Antibody substitutions at the surface of a Rap1a domain protein

The target is a Rap1a immunity protein domain-containing protein from Enterobacterales.

Target sequence: MSGEKFLAAWLAKDNEQEQLKANMYLLGVMDATEGKSWCGYTVALPGSLRESIYSYFRKLPENRKKEAAVSLITEALAQDLPCKKGVQP

Starting antibody Fv, numbered sequentially along each chain: VH: QITLKESGPTLVKPTQTLTLTCTFSGFSLPNYEDVDSWIRQPPGKALEWLASINWLDRKSNNPSLKSRLTVTKDTSKNQVVLTMTNMDPVDTATYYCARREHDYGSPTTKMIWGQGTLVTVSS VL: DIQMTQSPSSLSTSVGDRVTITCRASQDIRSLLAWYQQKPGKAPKLLIYAASTLESGVASRFSGSGSGTDFTFTISSLQPEDVATYFCQQNFLLALTFGQGTKLEIK

The two are predicted to dock like this:
């Protein structure tokens, strides 16, 4: 799904089904990419991961929000939590 | 609203093993990504993180104490247990449990603390 | 490990005065910083999370600002009930770290 569709579903406070779908999509992306593009399950708090992703999306130009959500989520997490031991952002 | 309460001995002798239990009570929405932490505060000193356990039972321990600490979680009892071996008078502190919950309708999260329990280590 | 450097360590001022406390993180923590109030014998009470978001039920005289490594906590007009120790805490890593605290007193 696109980044804009993911964000709209994720923050759809009046629609618990959409929120659940977006969060399950997000968990799938994180599980598939953790240990490869970013490393943080035993280091960072899950709410902090979400705050990092949300903050990244807020700063994106509108045209970039049409890119694939998986790519944007991965960029956000890799920026804060690179996989190399001893490498700090 | 969920609440946390620490329980266990308040007086421990040097070299003994401390076991503290954090019991969660109240009602909250299902959370698939909670993280539970133990934190202590020696009298008049700064807070010190001890250990955390996540929803996948993966653990993270303070490296200065790692060999002394074990954290376990029993979701059927709504409990998180800290075990700390070889207690010493310098380990006298108030011990807190805390839970970081996530609200799936909001990307922001916050930490909920127990009231704390003072553990004194002396002969 | 993220080190949190808080200043000042103590502060004595008058009712109605503006109070400013700072925290610096040893690395970029975005806006993932909390401010707590702690009174003797009590657990820390959350005042501000995400650097600037006021917790529900907390008086509007409390505020926070900053991002990255430098953070500021402000009481716009000190009240007698605000006598306490104040801590910052980074919320980015599981290895939680805290400022050393600022003991706030009234002259």
């Amino acid at each position: 799904m696109s980044g804009e569709k993911f964000l709209a579903a994720w923050l759809a406070k009046d629609n618990e089904q959409e929120q659940l779908k977006a969060n399950m999509y997000l968990l799938g992306v994180m599980d598939a990419t953790e240990g490869k593009s970013w490393c943080g399950y035993t280091v960072a708090l899950p709410g902090s991961l979400r705050e990092s992703i949300y903050s990244y999306f807020r700063k994106l130009p509108e045209n970039r929000k049409k890119e694939a959500a998986v790519s944007l989520i991965t960029e956000a997490l890799a920026q804060d939590l690179p996989c190399k031991k001893g490498v700090q952002p | 609203q969920i609440t946390l309460k620490e329980s266990g001995p308040t007086l421990v002798k040097p070299t003994q093993t401390l076991t503290l239990t954090c019991t969660f009570s109240g009602f909250s929405l299902p959370n698939y990504e909670d993280v539970d932490s133990w934190i202590r505060q020696p009298p008049g000193k700064a807070l010190e993180w001890l250990a955390s356990i996540n929803w996948l039972d993966r653990k993270s321990n303070n490296p200065s104490l790692k060999s002394r600490l074990t954290v376990t979680k029993d979701t059927s009892k709504n409990q998180v247990v800290l075990t700390m071996t070889n207690m010493d008078p310098v380990d006298t502190a108030t011990y807190y449990c805390a839970r970081r919950e996530h609200d799936y309708g909001s990307p922001t999260t916050k930490m909920i603390w127990g009231q704390g329990t003072l553990v004194t280590v002396s002969s | 490990d993220i080190q949190m450097t808080q200043s000042p360590s103590s502060l004595s001022t008058s009712v109605g005065d503006r109070v400013t406390i700072t925290c610096r993180a040893s690395q970029d923590i975005r806006s993932l910083l909390a401010w707590y109030q702690q009174k003797p014998g009590k657990a820390p009470k959350l005042l501000i999370y995400a650097a600037s978001t006021l917790e529900s039920g907390v008086a509007s005289r409390f505020s926070g600002s900053g991002s990255g490594t430098d953070f500021t906590f402000t009481i716009s007009s000190l009240q007698p009930e605000d006598v306490a120790t104040y801590f910052c805490q980074q919320n980015f890593l599981l290895a939680l770290t805290f400022g050393q605290g600022t003991k706030l007193e009234i002259k």

All structures and binding effects described here are computed predictions, not measurements.

Problem: Heavy V35, in CDR-H1, rests against target L45 and P46. What happens with V35K?

Solution: Predicted binding is weaker, and the starting design remains the parent. The variant has no reliable modelled pose, but a charged lysine is probably a poor partner for these nonpolar residues.

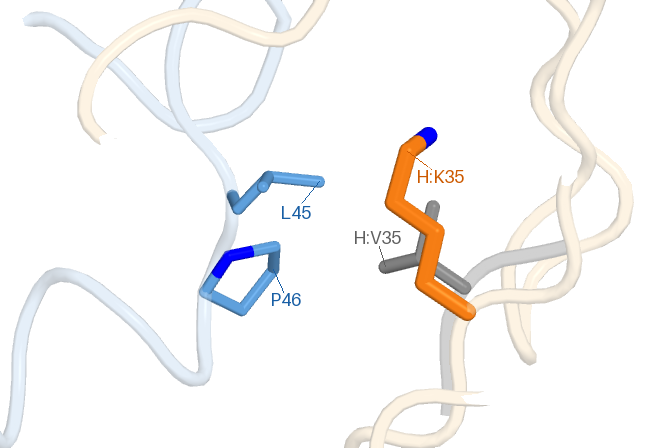
Heavy V35K near target L45 and P46, with the old side chain gray, the new one orange and target residues blue. Each close-up shows one of several predicted models, with close polar atoms joined by dashes; the discussion ignores those that don't recur across predictions.

Problem: Heavy Y104, in CDR-H3, touches target N23 and hydrogen bonds to it through its own backbone. How does Y104D fare?

Solution: It is predicted to be tolerated, without displacing the parent. Aspartate loses N23 and only grazes target Q19, while heavy Y32 picks up target L27, which may compensate.

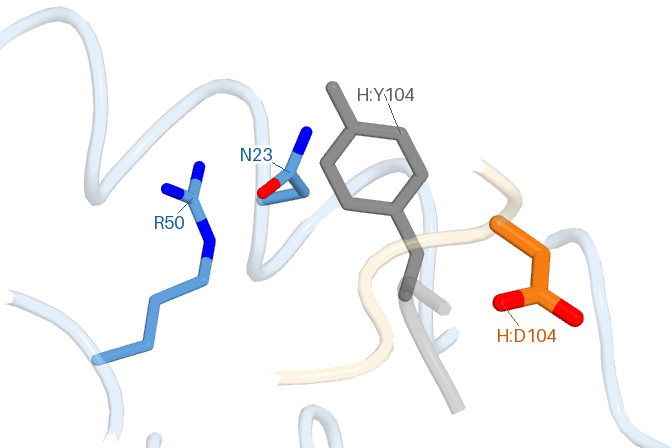
Heavy Y104D with target N23 and R50.

Problem: What if heavy Y104M puts a flexible, nonpolar side chain in place of the ring beside target N23?

Solution: Predicted binding is about the same, so tyrosine stays. Methionine touches N23 without the backbone hydrogen bond, and heavy Y32 again reaches target L27. Neither ring nor bond appears essential.

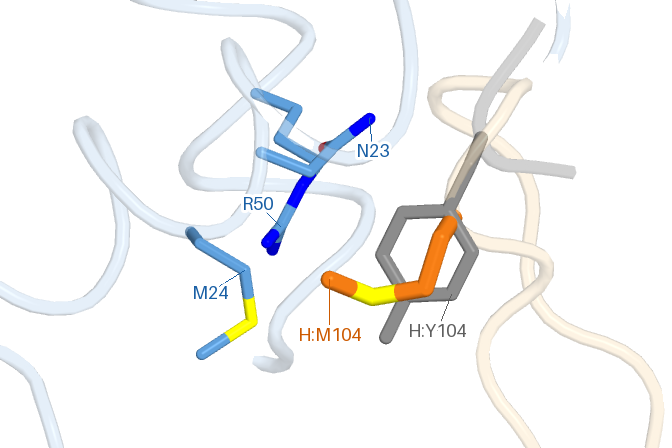
Heavy Y104M with target N23, M24 and R50.

Problem: How does a branched side chain, heavy Y104L, compare with tyrosine against target N23?

Solution: The calculation is indifferent, and the parent is kept. Leucine lies against target L20 and N23 but lacks the hydrogen bond, apparently an even trade.

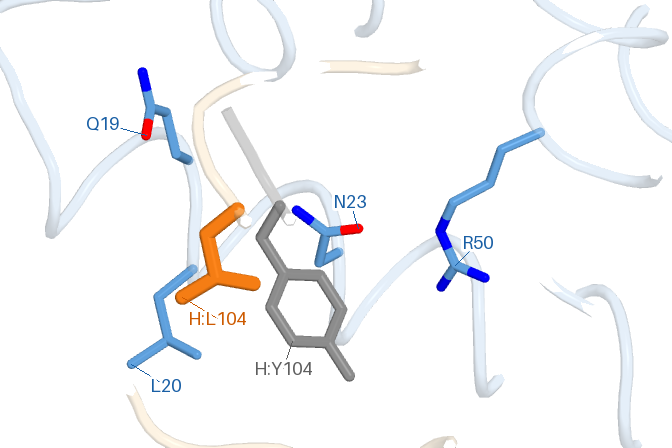
Heavy Y104L with target Q19, L20, N23 and R50.

Problem: Heavy R58, in CDR-H2, leans on target T42. What does R58K do?

Solution: It is favored by the calculation and becomes the parent. Lysine keeps the positive charge but only brushes T42. Heavy V35 also loses target P46, and light R30 loses its salt bridge to target D80, so the contacts do not explain the gain.

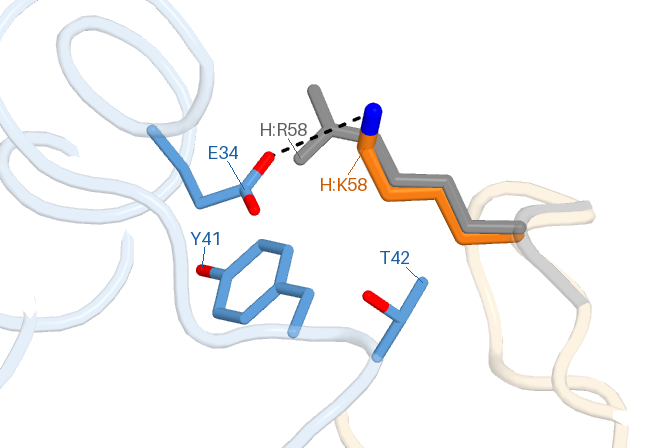
Heavy R58K near target E34, Y41 and T42, with the old binder laid onto the new pose.

Problem: Heavy Y32 in CDR-H1 and heavy N54 and K59 in CDR-H2 make no consistent target contact. What follows from combining Y32F, N54R and K59N?

Solution: The combination is predicted to be damaging and is dropped. F32 meets target L27, R54 touches target Y41 and hydrogen bonds to its backbone, and N59 stays unengaged. The pose shifts, separating heavy W55 from target P46. That rearrangement may outweigh the added contacts, but no single substitution can be blamed.

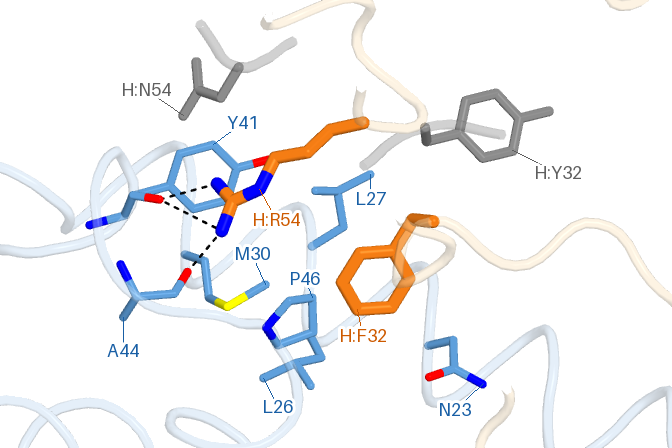
Heavy Y32F and N54R with target residues including L27, Y41 and P46.

Problem: Heavy W55, in CDR-H2, sets its large ring against target P46. What is the effect of W55D?

Solution: Predicted binding changes little, and the parent keeps tryptophan. Aspartate makes no lasting target contact, and heavy H102 loses its hydrogen bond to target R50. Why these losses cost so little is unclear.

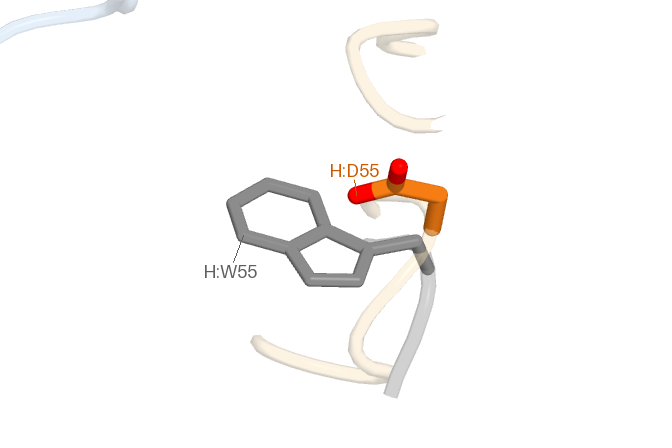
Heavy W55D, with the old binder laid onto the new pose and no target residue close enough to draw.

Problem: And if heavy W55L swaps the ring on target P46 for an aliphatic side chain?

Solution: Predicted binding is far weaker, so the parent stands. No dependable pose emerges. Since aspartate is tolerated, losing the ring cannot be the whole explanation.

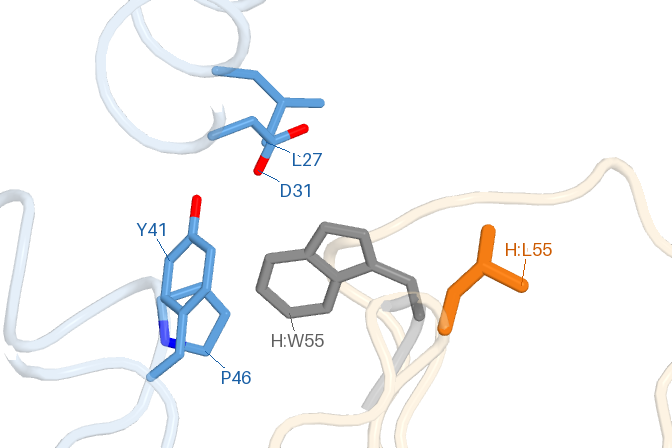
Heavy W55L laid onto the parent's pose, with target L27, D31, Y41 and P46.

Problem: In the current parent, heavy Y104 only skims target N23. How does Y104R fare?

Solution: The calculation disfavors it, and it is not kept. Arginine lies against target L20. With aspartate, methionine and leucine tolerated in the earlier parent, positive charge may be the difficulty, perhaps because target R50 is nearby.

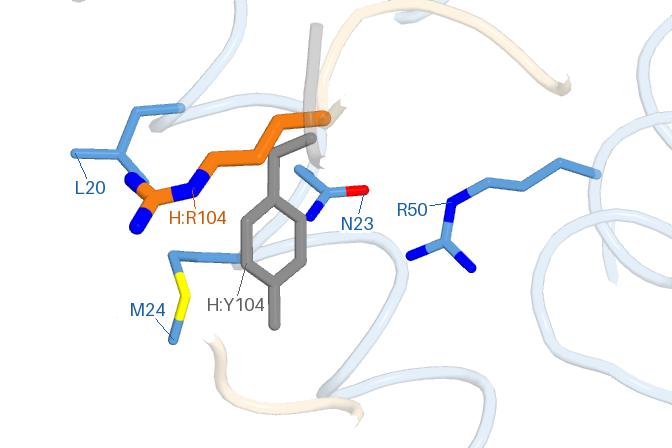
Heavy Y104R with target L20, N23, M24 and R50.

Problem: What does heavy W55I do in place of the tryptophan touching target P46?

Solution: It is predicted to be severely damaging and is discarded. The variant cannot be placed with confidence. As with leucine, hydrophobicity alone seems not to replace tryptophan.

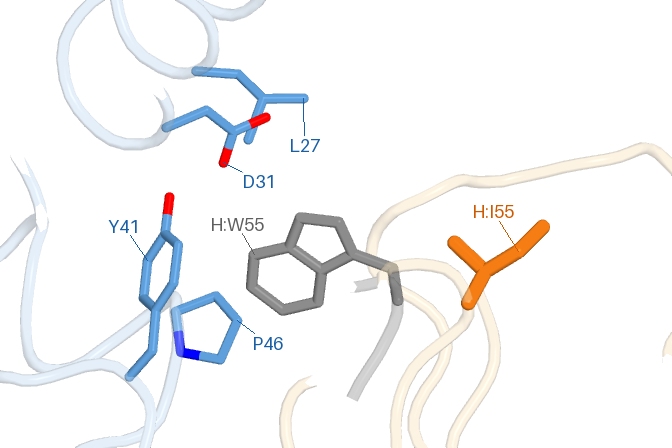
Heavy W55I laid onto the parent's pose, with target L27, D31, Y41 and P46.

Problem: Light F92, in CDR-L3, shares a backbone-to-backbone hydrogen bond with target L45. What happens with F92K?

Solution: It is predicted to be tolerated, leaving the parent unchanged. Lysine keeps that bond and adds one from its backbone to target S48, while light L32 gains contact with target E51. A position that works through its backbone plausibly leaves some freedom of side chain.

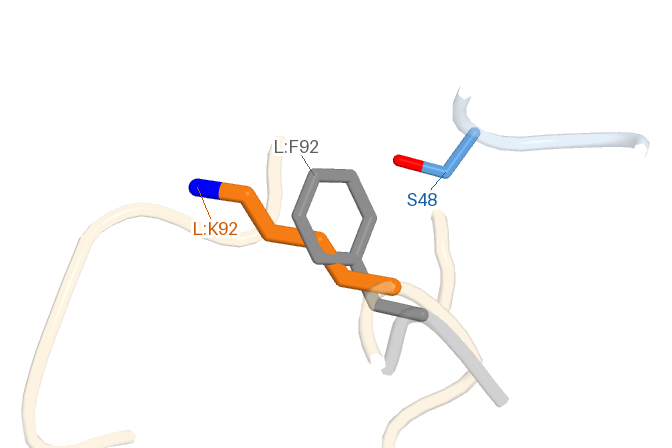
Light F92K with target S48.

Problem: Heavy P107, in CDR-H3, grazes target G47 and E51, while heavy N54 and light A95, in CDR-L3, have no consistent partners. How do heavy N54D, heavy P107F and light A95P fare together?

Solution: Predicted binding weakens, and the set is dropped. F107 reaches target W10, L11, R50 and Y54, while the other two remain unengaged. The pose shifts, taking heavy W55 off target P46 and breaking the bond between light F92 and target L45. Those losses may matter, though their source is not isolated.

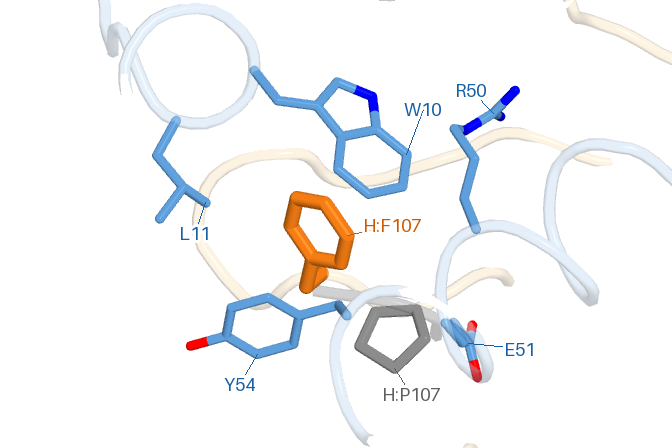
Heavy P107F near target W10, L11, R50, E51 and Y54, with the old binder laid onto the new pose.

Problem: Heavy W55V puts a small branched residue where tryptophan meets target P46. What results?

Solution: The calculation strongly disfavors it, so tryptophan stays. Again there is no trustworthy pose. Branched aliphatic residues seem unsuited to this position, although no contacts reveal why aspartate differs.

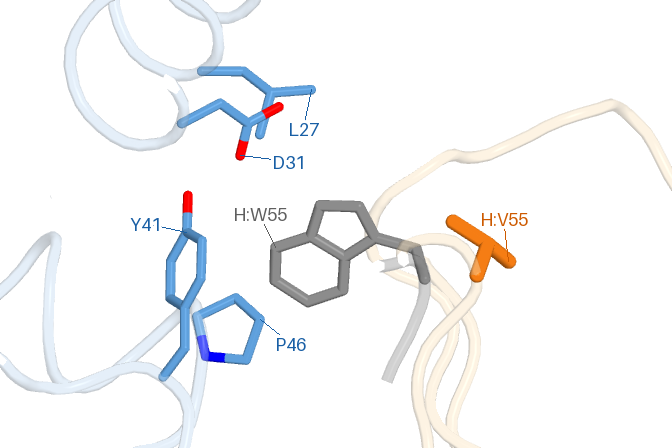
Heavy W55V laid onto the parent's pose, with target L27, D31, Y41 and P46.

Problem: Light L94, in CDR-L3, makes only glancing contact with target V43 and L45 in this parent. What does shortening it with L94V do?

Solution: Predicted binding is far stronger, making this the new parent. Valine fits along target T42, V43, A44 and L45, with a backbone-to-backbone hydrogen bond to V43. Heavy V35 regains target P46, and heavy Y104 meets target L20. Leucine makes the same loop contacts in the starting design, so the smaller valine probably just holds that close fit more readily.

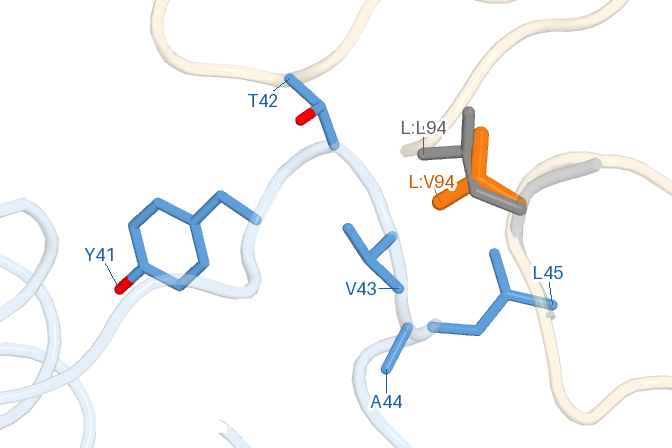
Light L94V with the target stretch from Y41 to L45.

Problem: Heavy N54 now lightly touches target Y41. How does N54Y fare?

Solution: It is predicted to be highly damaging, and asparagine stays. The tyrosine hydrogen bonds to the backbone of target Y41 and T42 and touches P46. Despite further gains elsewhere, heavy Y32, E33 and L56 lose their packing against target M24, L27 and Y41, respectively. Accommodating the ring may pull these neighbors out of place.

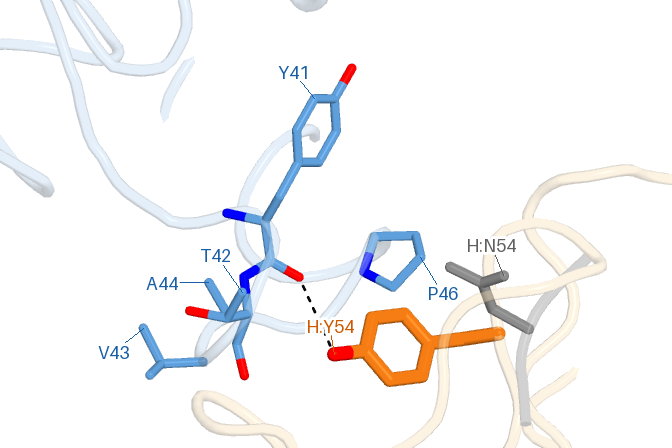
Heavy N54Y near target Y41, T42 and P46, with the old binder laid onto the new pose.

Problem: In CDR-H3, heavy R100 rests on target L45, and heavy P107 now has no steady partner. Light F92 touches target S48 and bonds through its backbone to L45 and S48. What comes of heavy R100I, heavy P107F and light F92K together?

Solution: The combination is predicted to be advantageous and becomes the parent. I100 keeps the L45 contact, F107 settles against target W10 and L11, and K92 retains only the backbone bond to L45. Better matching of nonpolar surfaces is a plausible reason, but the credit cannot be divided among the three.

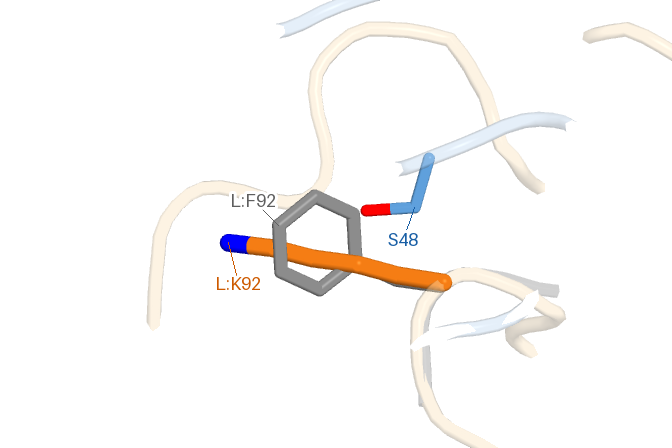
Light F92K with target S48.

This last variant is the best overall, with far stronger predicted binding than the start. It carries heavy R58K, R100I and P107F, and light F92K and L94V.

Final sequence: VH: QITLKESGPTLVKPTQTLTLTCTFSGFSLPNYEDVDSWIRQPPGKALEWLASINWLDKKSNNPSLKSRLTVTKDTSKNQVVLTMTNMDPVDTATYYCARIEHDYGSFTTKMIWGQGTLVTVSS VL: DIQMTQSPSSLSTSVGDRVTITCRASQDIRSLLAWYQQKPGKAPKLLIYAASTLESGVASRFSGSGSGTDFTFTISSLQPEDVATYFCQQNKLVALTFGQGTKLEIK

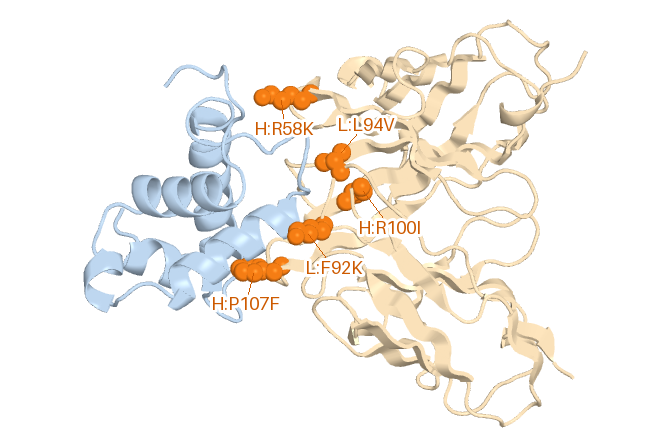
The whole final complex, with the target pale blue, the binder pale orange and side chains that differ from the start as orange spheres.

The predictions favor a binder that fits closely around target Y41 through P46. A compact valine at light 94 gives the clearest gain, and light 92 and 94 supply backbone hydrogen bonds to target L45 and V43. In the confidently modelled final complex, nonpolar heavy V35 and I100 cover target L45, while heavy W55 spans target L27, Y41 and P46. Lysine is preferred to arginine at heavy 58, where it ends up in a salt bridge with target E34.

On the target's helices, heavy E33 and H102 provide a salt bridge and a hydrogen bond to R50. Aromatic heavy F107 covers target W10 and L11, though it and heavy I100 are supported only in combination. Heavy 104 accepts varied side chains.

The predictions argue against lysine at heavy 35, arginine at heavy 104, tyrosine at heavy 54 and branched aliphatic residues at heavy 55. They also counsel caution whenever new contacts come at the price of disturbing the surrounding fit.